A nanobody against bacterial ribosomal protein uL18

The target, large ribosomal subunit protein uL18: MISTKRAEIRSLRRRLRVKKRLKGTAERPRLVVFRSNKQIYAQLVNDQAGKVLTGCSSLTEELKPQIKNGMKKVEVSKLVGQVLADKAKAKGINQVVFDRSLYLYHGRVKALAEGAREGGLKF

The starting nanobody (VHH): EVQLVESGGGLVQAGESLRLSCAASGSISSANALGWYRQPPGKQREGVAAIILGDDLEYAESVKGRFAISKANAKNTVYLQMNSLRPEDTAVYYCKVLLGGRYYWGQGTQVTVSS

Predicted structure:
Amino acid sequence: MISTKRAEIRSLRRRLRVKKRLKGTAERPRLVVFRSNKQIYAQLVNDQAGKVLTGCSSLTEELKPQIKNGMKKVEVSKLVGQVLADKAKAKGINQVVFDRSLYLYHGRVKALAEGAREGGLKF
Amino acid sequence: EVQLVESGGGLVQAGESLRLSCAASGSISSANALGWYRQPPGKQREGVAAIILGDDLEYAESVKGRFAISKANAKNTVYLQMNSLRPEDTAVYYCKVLLGGRYYWGQGTQVTVSS
Repeated sequence: MISTKRAEIRSLRRRLRVKKRLKGTAERPRLVVFRSNKQIYAQLVNDQAGKVLTGCSSLTEELKPQIKNGMKKVEVSKLVGQVLADKAKAKGINQVVFDRSLYLYHGRVKALAEGAREGGLKF
Repeated sequence: EVQLVESGGGLVQAGESLRLSCAASGSISSANALGWYRQPPGKQREGVAAIILGDDLEYAESVKGRFAISKANAKNTVYLQMNSLRPEDTAVYYCKVLLGGRYYWGQGTQVTVSS
């Protein structure tokens, strides 16, 4: 009984540490990627405040000058990461927590992350 | 390939103004981002101001209301007007351009603000 309670408390503490590590803040927001067959989206999320701080997508308006040249999906994904990073850096955001929960780290997701790193985000 | 050259740095007294220029060797009219960064003594490089996607102006909180970013496409030049300068603004200031999927950086110009 007593040792079972201690095990439950340790397990709860581990779960809280993991949630805290992944939880986005204003200084270290959570970088979340969503993708479909045609589009890729990325957001910086402050989980503490329940707010999206900024974002960038492959939708034409934000990336129109580069996309009009028929860029491949991987190249567009990298550009999305680059623009997201420039937005973030201008706001004083230098580091993020990359959320890998939805997709494997390859292809368009990897390209977006590489673009964000090239733009100066740490993760 | 684009080359960037910053100018306009120098030594000024607190409360004074400086205008930095960043001359590009080619057109910047289609750049996805144009920005100014700074590296204070002993600190990491930090963002100061940016023009995102042609006309979205972003500023660091520490410079809002004091600094203004602008561009002259006809001159291929990005500017940073720095007003009400403080000793904390002392840094090497760098110009950065995102164009054609590539980043270009200037060499930096020193700004020193004495009290």

The site lay on a mostly helical face of uL18, running from Glu62 to Gln66 and from Leu79 to Lys91, with Glu118 and Gly119 alongside. It presented a polar pair, Gln82 and Asp86, several aliphatic side chains and a group of lysines. The starting nanobody met this surface with all three of its binding loops (CDRs) and part of its framework. Residues are numbered sequentially along each chain, not by an antibody scheme.

Each candidate carried a mutation chosen by a script and was compared with the running best, initially the starting design. Every structure and binding effect described here was predicted by computer, and none was measured.

1. Asn32→Ile, in CDR1, ranked worse than the starting design. The asparagine had formed a hydrogen bond with target Gln66 and rested against both that residue and Leu79. With isoleucine, the nanobody could not be placed reliably. A branched hydrocarbon cannot supply an amide's hydrogen bond, and the nearby leucine apparently offered too little in exchange.

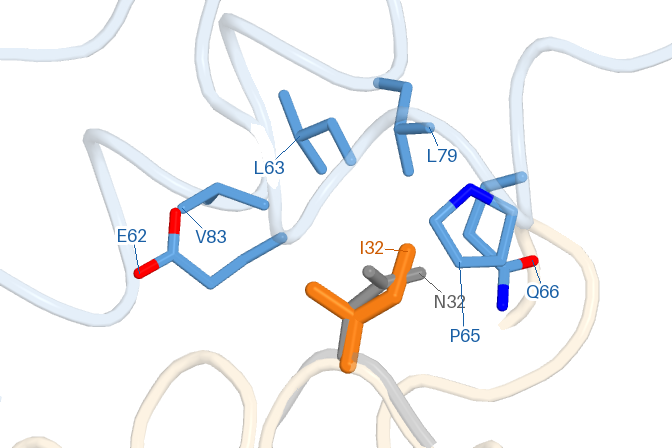
Asn32→Ile, with the old side chain in gray, the new one in orange and target residues, including Gln66 and Leu79, in blue. In every panel, a dashed line is a polar contact in that particular model; the text goes by what most predictions agree on, which may be fewer bonds.

2. For Leu99→Phe, in CDR3, the predicted effect was negative. Leu99 had made no consistent contact with the target, and the mutant's binding geometry was uncertain, so the contacts did not explain the loss.

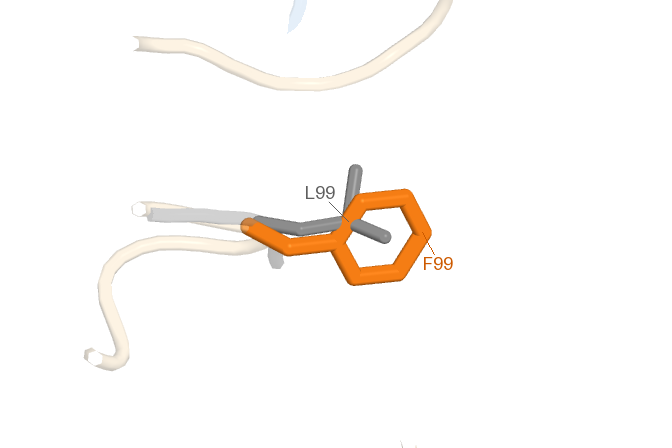
Leu99→Phe laid onto the earlier pose, with no target residue near enough to be drawn.

3. Gly101→Ser, also in CDR3, left computed binding about the same and was not kept. Serine preserved the hydrogen bond that glycine had made to target Gln82, a backbone interaction that needed no particular side chain. Elsewhere, binder Leu98 gained contact with target Leu79, while binder Asn32 ceased to pack against target Gln66.

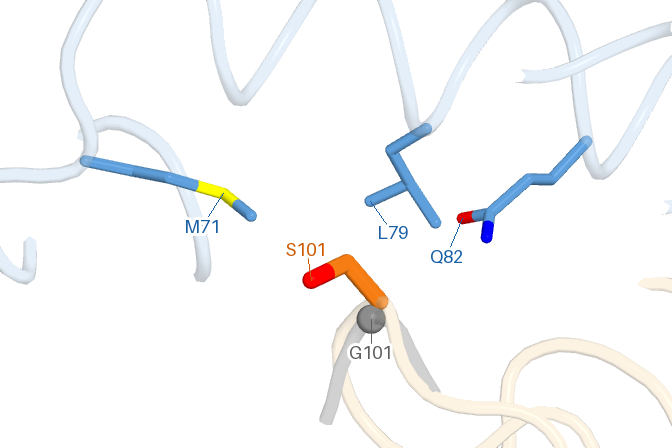
Gly101→Ser beside target Met71, Leu79 and Gln82.

4. With Ala33→Ile, in CDR1, computed binding went down. Alanine had sat against target Asp86, whereas the isoleucine candidate yielded no dependable model of the complex. A space suited to a methyl group may have been too tight for a branched side chain.

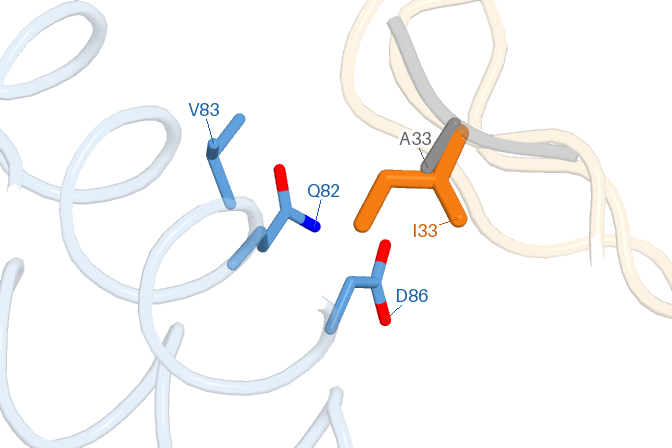
Ala33→Ile laid onto the earlier pose, near target Gln82, Val83 and Asp86.

5. The CDR3 mutation Tyr103→Asp ranked worse. Tyrosine had lain across target Gln82, Asp86, Glu118 and Gly119, with hydrogen bonds to Asp86 and the Gln82 backbone. The mutant's contacts could not be established. Aspartate probably gave up the ring's broad coverage while bringing negative charge toward two acidic residues.

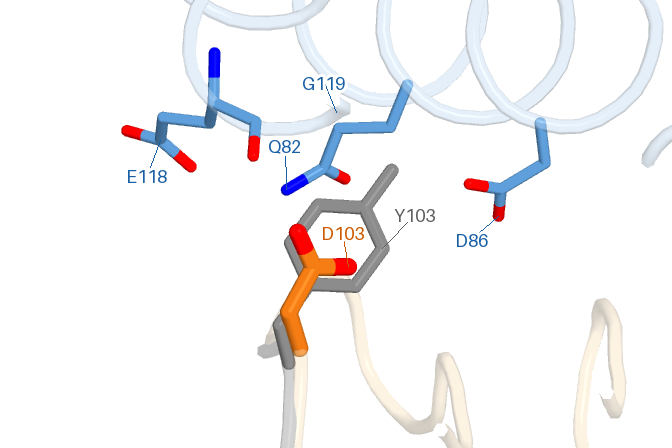
Tyr103→Asp laid onto the earlier pose, with target Gln82, Asp86, Glu118 and Gly119.

6. Asn32→Lys, in CDR1, had a negative predicted effect, leaving the starting design as the running best. The asparagine's contacts with target Gln66 and Leu79 gave way to an ill-defined complex. Although lysine can donate hydrogen bonds, it lost ground as isoleucine had, suggesting that the position called for compactness as well as polarity.

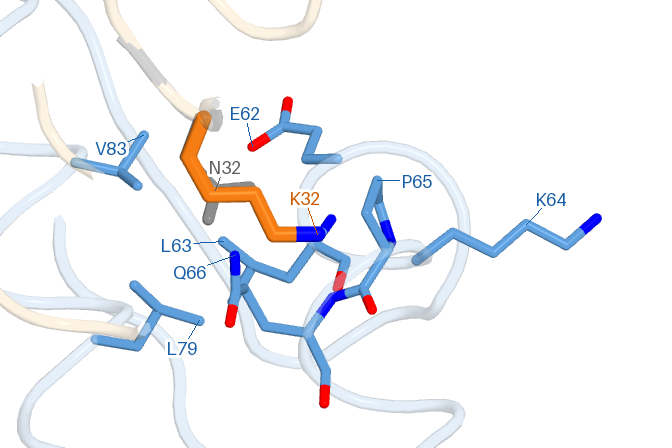
Asn32→Lys laid onto the earlier pose, among target residues including Glu62, Gln66 and Leu79.

7. Leu98→His, in CDR3, ranked far better, and this candidate became the running best. Leucine had simply leaned on target Gln82. Histidine lay against both Gln82 and Asp86 and formed hydrogen bonds with each. Its imidazole ring combines a flat surface with donor and acceptor nitrogens, which probably suited this polar patch better than a hydrocarbon did. The gain came even though binder Lys96 lost its salt bridge to target Asp86.

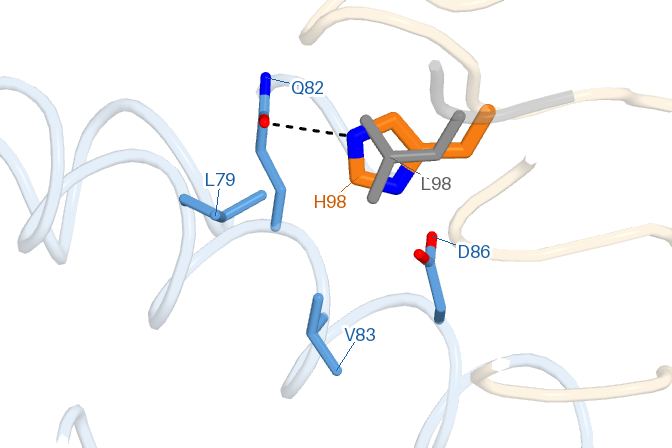
Leu98→His with target Leu79, Gln82, Val83 and Asp86.

8. Glu58→Arg, in CDR2, sent computed binding sharply down. In the running best, glutamate had touched target Ala90 and formed a salt bridge with Lys91. No trustworthy arrangement emerged for the mutant, but reversing the charge would be expected to turn attraction into repulsion beside the target's lysines.

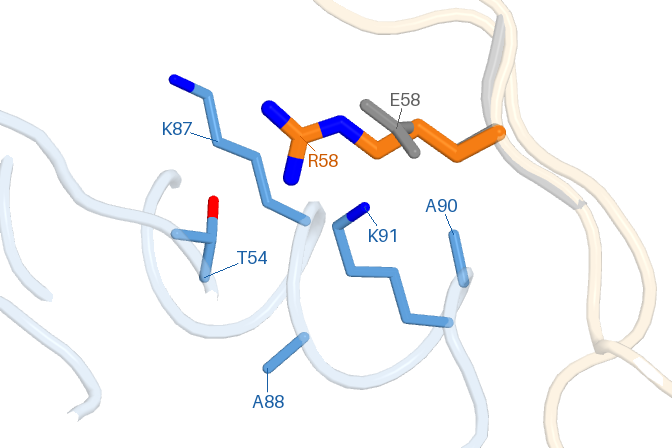
Glu58→Arg laid onto the earlier pose, near target residues including Lys87, Ala90 and Lys91.

9. Glu58→Lys ranked far worse as well. It removed the same acidic partner of target Lys91 and left the nanobody's placement in doubt. Similar losses with two differently shaped cations pointed to charge as the likely cause.

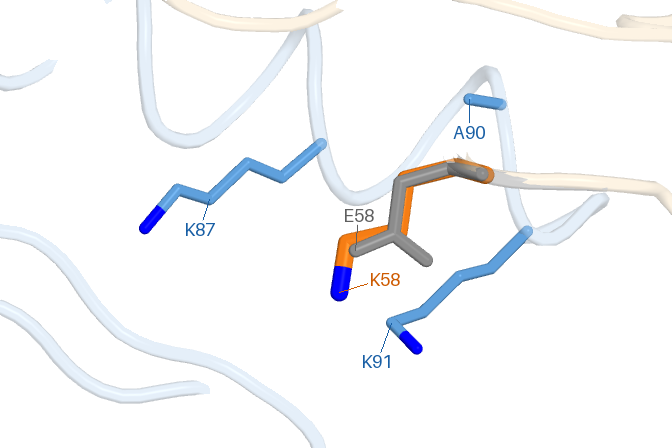
Glu58→Lys laid onto the earlier pose, with target Lys87, Ala90 and Lys91.

10. The predicted effect of Asp56→Phe, in CDR2, was negative. Aspartate had only grazed target Lys87. The mutant adopted a different pose, in which phenylalanine lay against target Tyr41, Ala42, Gln43, Gly55, Cys56 and Ser57. The exposed aromatic ring may have favored another surface, so its wider contacts belonged to a rearranged complex and did not simply add to the existing interface.

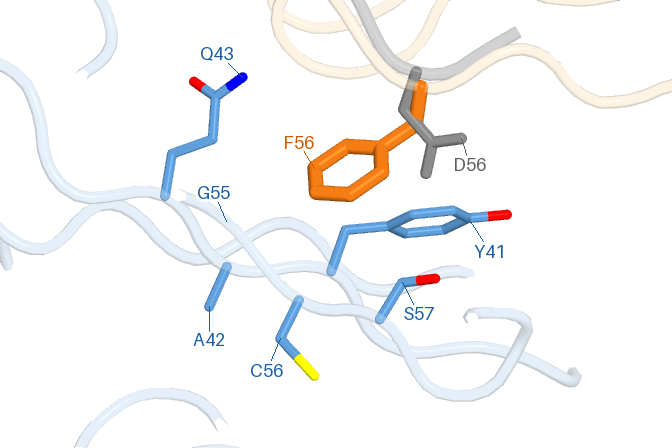
Asp56→Phe with the old binder laid onto the new pose, beside target Tyr41 to Gln43 and Gly55 to Ser57.

11. Ala33→Val, in CDR1, ranked far below the running best. Alanine had fitted against target Asp86, while valine could not be assigned contacts with any assurance. Together with the isoleucine result, this suggested little tolerance for branched, nonpolar bulk beside the target's carboxylate.

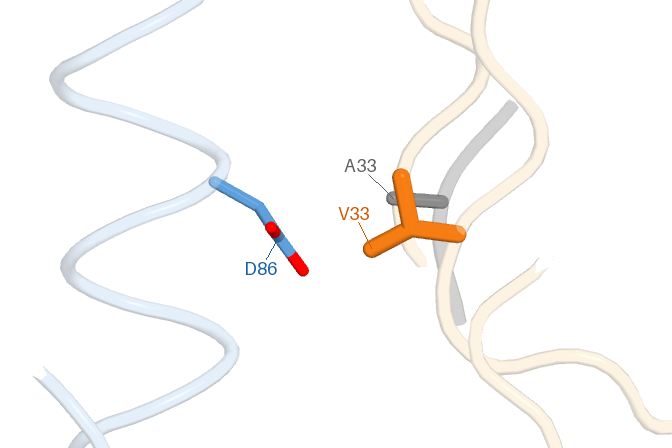
Ala33→Val next to target Asp86.

12. When Asn32→Lys was tried on the design carrying His98, computed binding went down steeply. Here the asparagine had rested on target Gln66 without its earlier hydrogen bond, and the lysine candidate again lacked a reliable pose. Loss of that bond therefore could not be the whole explanation, and lysine's length or charge seemed the likelier difficulty.

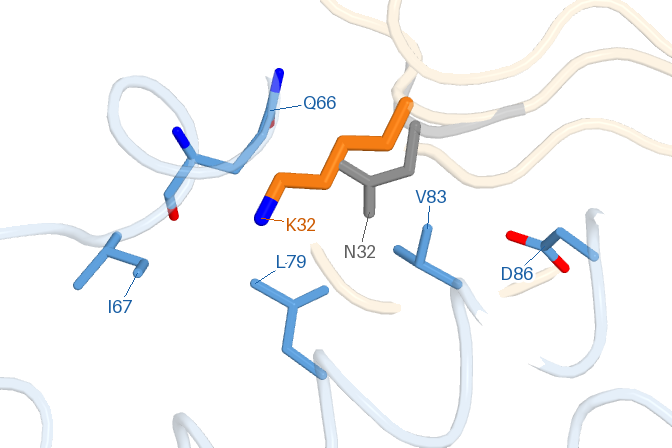
Asn32→Lys laid onto the earlier pose, with target Gln66, Ile67, Leu79, Val83 and Asp86.

13. Tyr103→Arg, in CDR3, had a strongly negative predicted effect. Tyrosine had kept its hydrogen bonds and its spread over target Gln82, Asp86, Glu118 and Gly119. Arginine might have seemed a match for the acidic residues, yet it produced no convincing complex. Since both charges had now fared poorly here, the shape of the ring and the position of its hydroxyl probably mattered more than net charge.

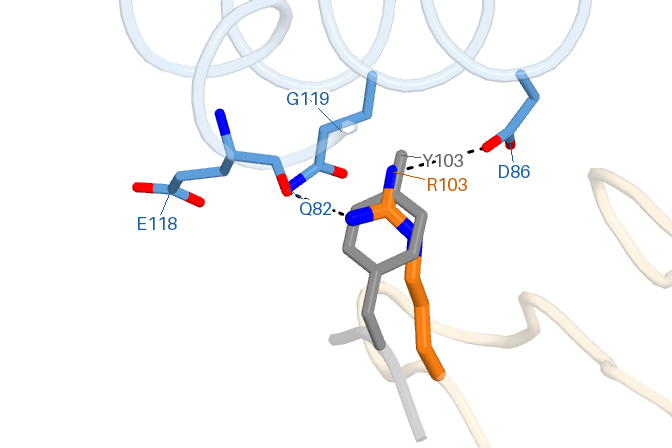
Tyr103→Arg among target Gln82, Asp86, Glu118 and Gly119.

14. The candidate with Ile52→Gly, in CDR2, ranked far worse. Isoleucine had pressed against target Asp86 and Lys87, whose side chains offer carbon surface as well as charge. How the mutant would sit was unclear. Glycine presumably left a gap and may also have loosened the loop.

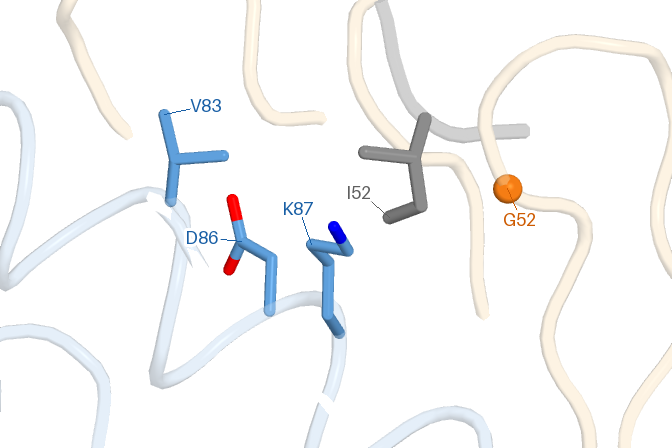
Ile52→Gly beside target Val83, Asp86 and Lys87.

15. With His98→Gln, in CDR3, computed binding went far down. Histidine had both packed and hydrogen-bonded against target Gln82 and Asp86, and glutamine gave no secure arrangement in its place. Because glutamine can also donate and accept hydrogen bonds, polarity alone seemed insufficient. Histidine's advantage over both glutamine and leucine may have come from holding polar atoms on a rigid ring.

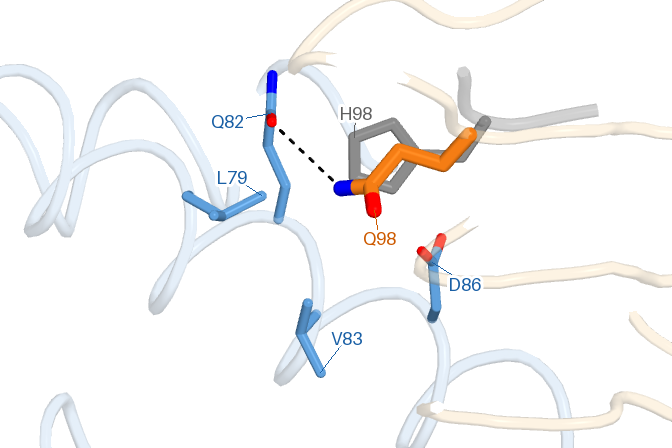
His98→Gln with target Leu79, Gln82, Val83 and Asp86.

16. Lys96→Arg, in CDR3, had a strongly positive predicted effect and joined His98 in the running best. Lysine had retained only a hydrogen bond to the backbone of target Gly119. Arginine kept that bond and restored the salt bridge to target Asp86 that had disappeared when His98 arrived. Its longer reach and broad guanidinium group probably allowed it to serve both partners with the histidine in place.

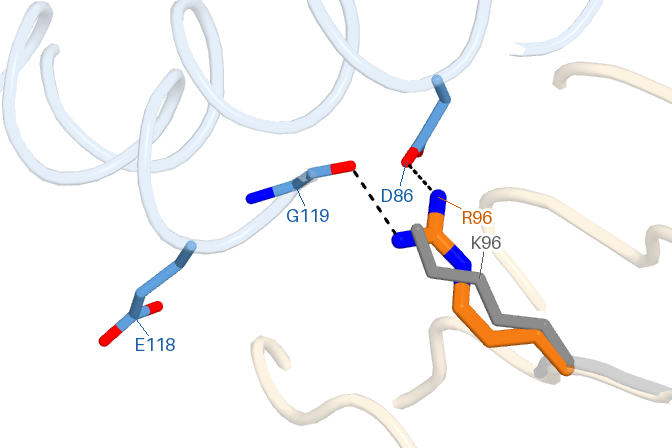
Lys96→Arg near target Asp86, Glu118 and Gly119.

17. Gly101→Ser, now in a CDR3 containing Arg96 and His98, ranked better and was carried forward. The backbone hydrogen bond to target Gln82 was present before and after, so the contacts did not account for the gain. Serine may have steadied the altered loop. Its neutral result in the starting design suggested that any such benefit depended on the neighboring residues.

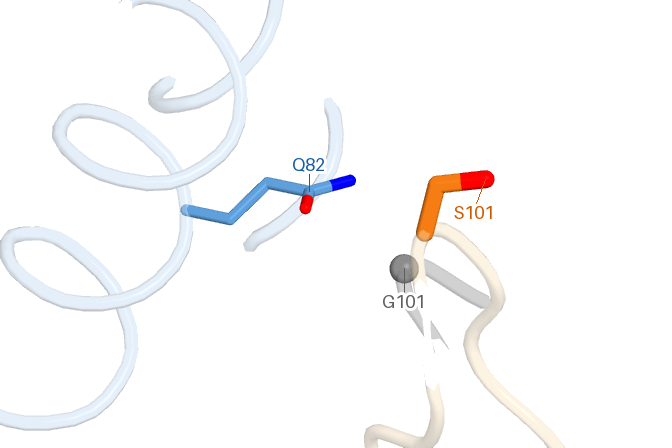
Gly101→Ser beside target Gln82.

18. Asp56→Glu, in CDR2, ranked about level with the running best and was not adopted. Where aspartate had scarcely reached target Lys87, the longer glutamate formed a salt bridge, and binder Glu58 also gained packing against target Lys91. The costs of shedding water and ordering flexible side chains may have offset the new attraction.

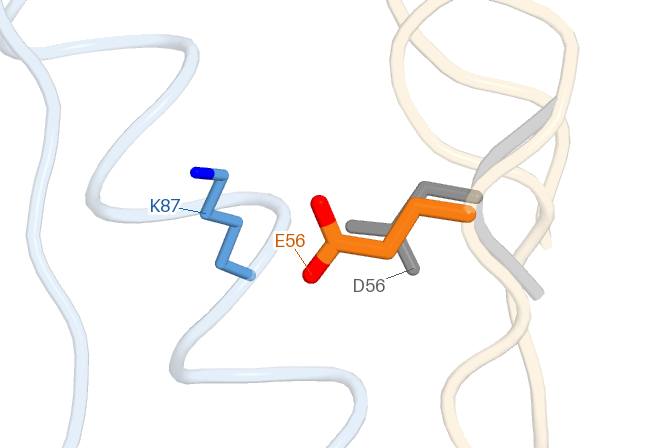
Asp56→Glu next to target Lys87.

The best design overall was candidate 17, which combined Leu98→His, Lys96→Arg and Gly101→Ser. It ranked far better than the start, and its interface was predicted with confidence.

Its sequence: EVQLVESGGGLVQAGESLRLSCAASGSISSANALGWYRQPPGKQREGVAAIILGDDLEYAESVKGRFAISKANAKNTVYLQMNSLRPEDTAVYYCRVHLGSRYYWGQGTQVTVSS

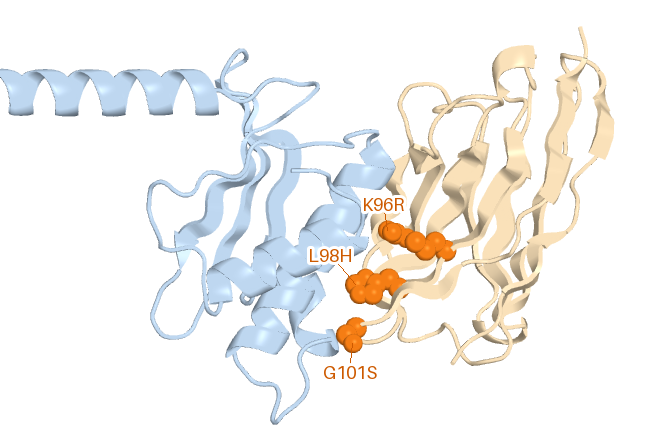
The whole final complex, with the target in pale blue, the nanobody in pale orange and the side chains that differ from the start as orange spheres.

The predictions favored a binder whose CDR3 gathered around target Gln82 and Asp86. Histidine at binder position 98 and tyrosine at 103 each brought a ring that packed and hydrogen-bonded there, while arginine at 96 linked target Asp86 to the Gly119 backbone. Serine at 101 helped once Arg96 and His98 were present. Around this core, the preferred binder residues were a compact asparagine at 32, a small alanine at 33, a space-filling isoleucine at 52 and an acidic glutamate at 58, facing target Lys91. Either acidic residue served at 56.

The predictions disfavored positive charge at binder position 58, branched bulk at 33, isoleucine or lysine at 32, loss of the side chain at 52 and phenylalanine at 56 or 99. They also went against exchanging the rings at 98 and 103 for the open-chain polar or charged residues tried. On this surface, computed binding appeared to depend on the shape that held a polar group as well as on its charge or capacity for hydrogen bonds.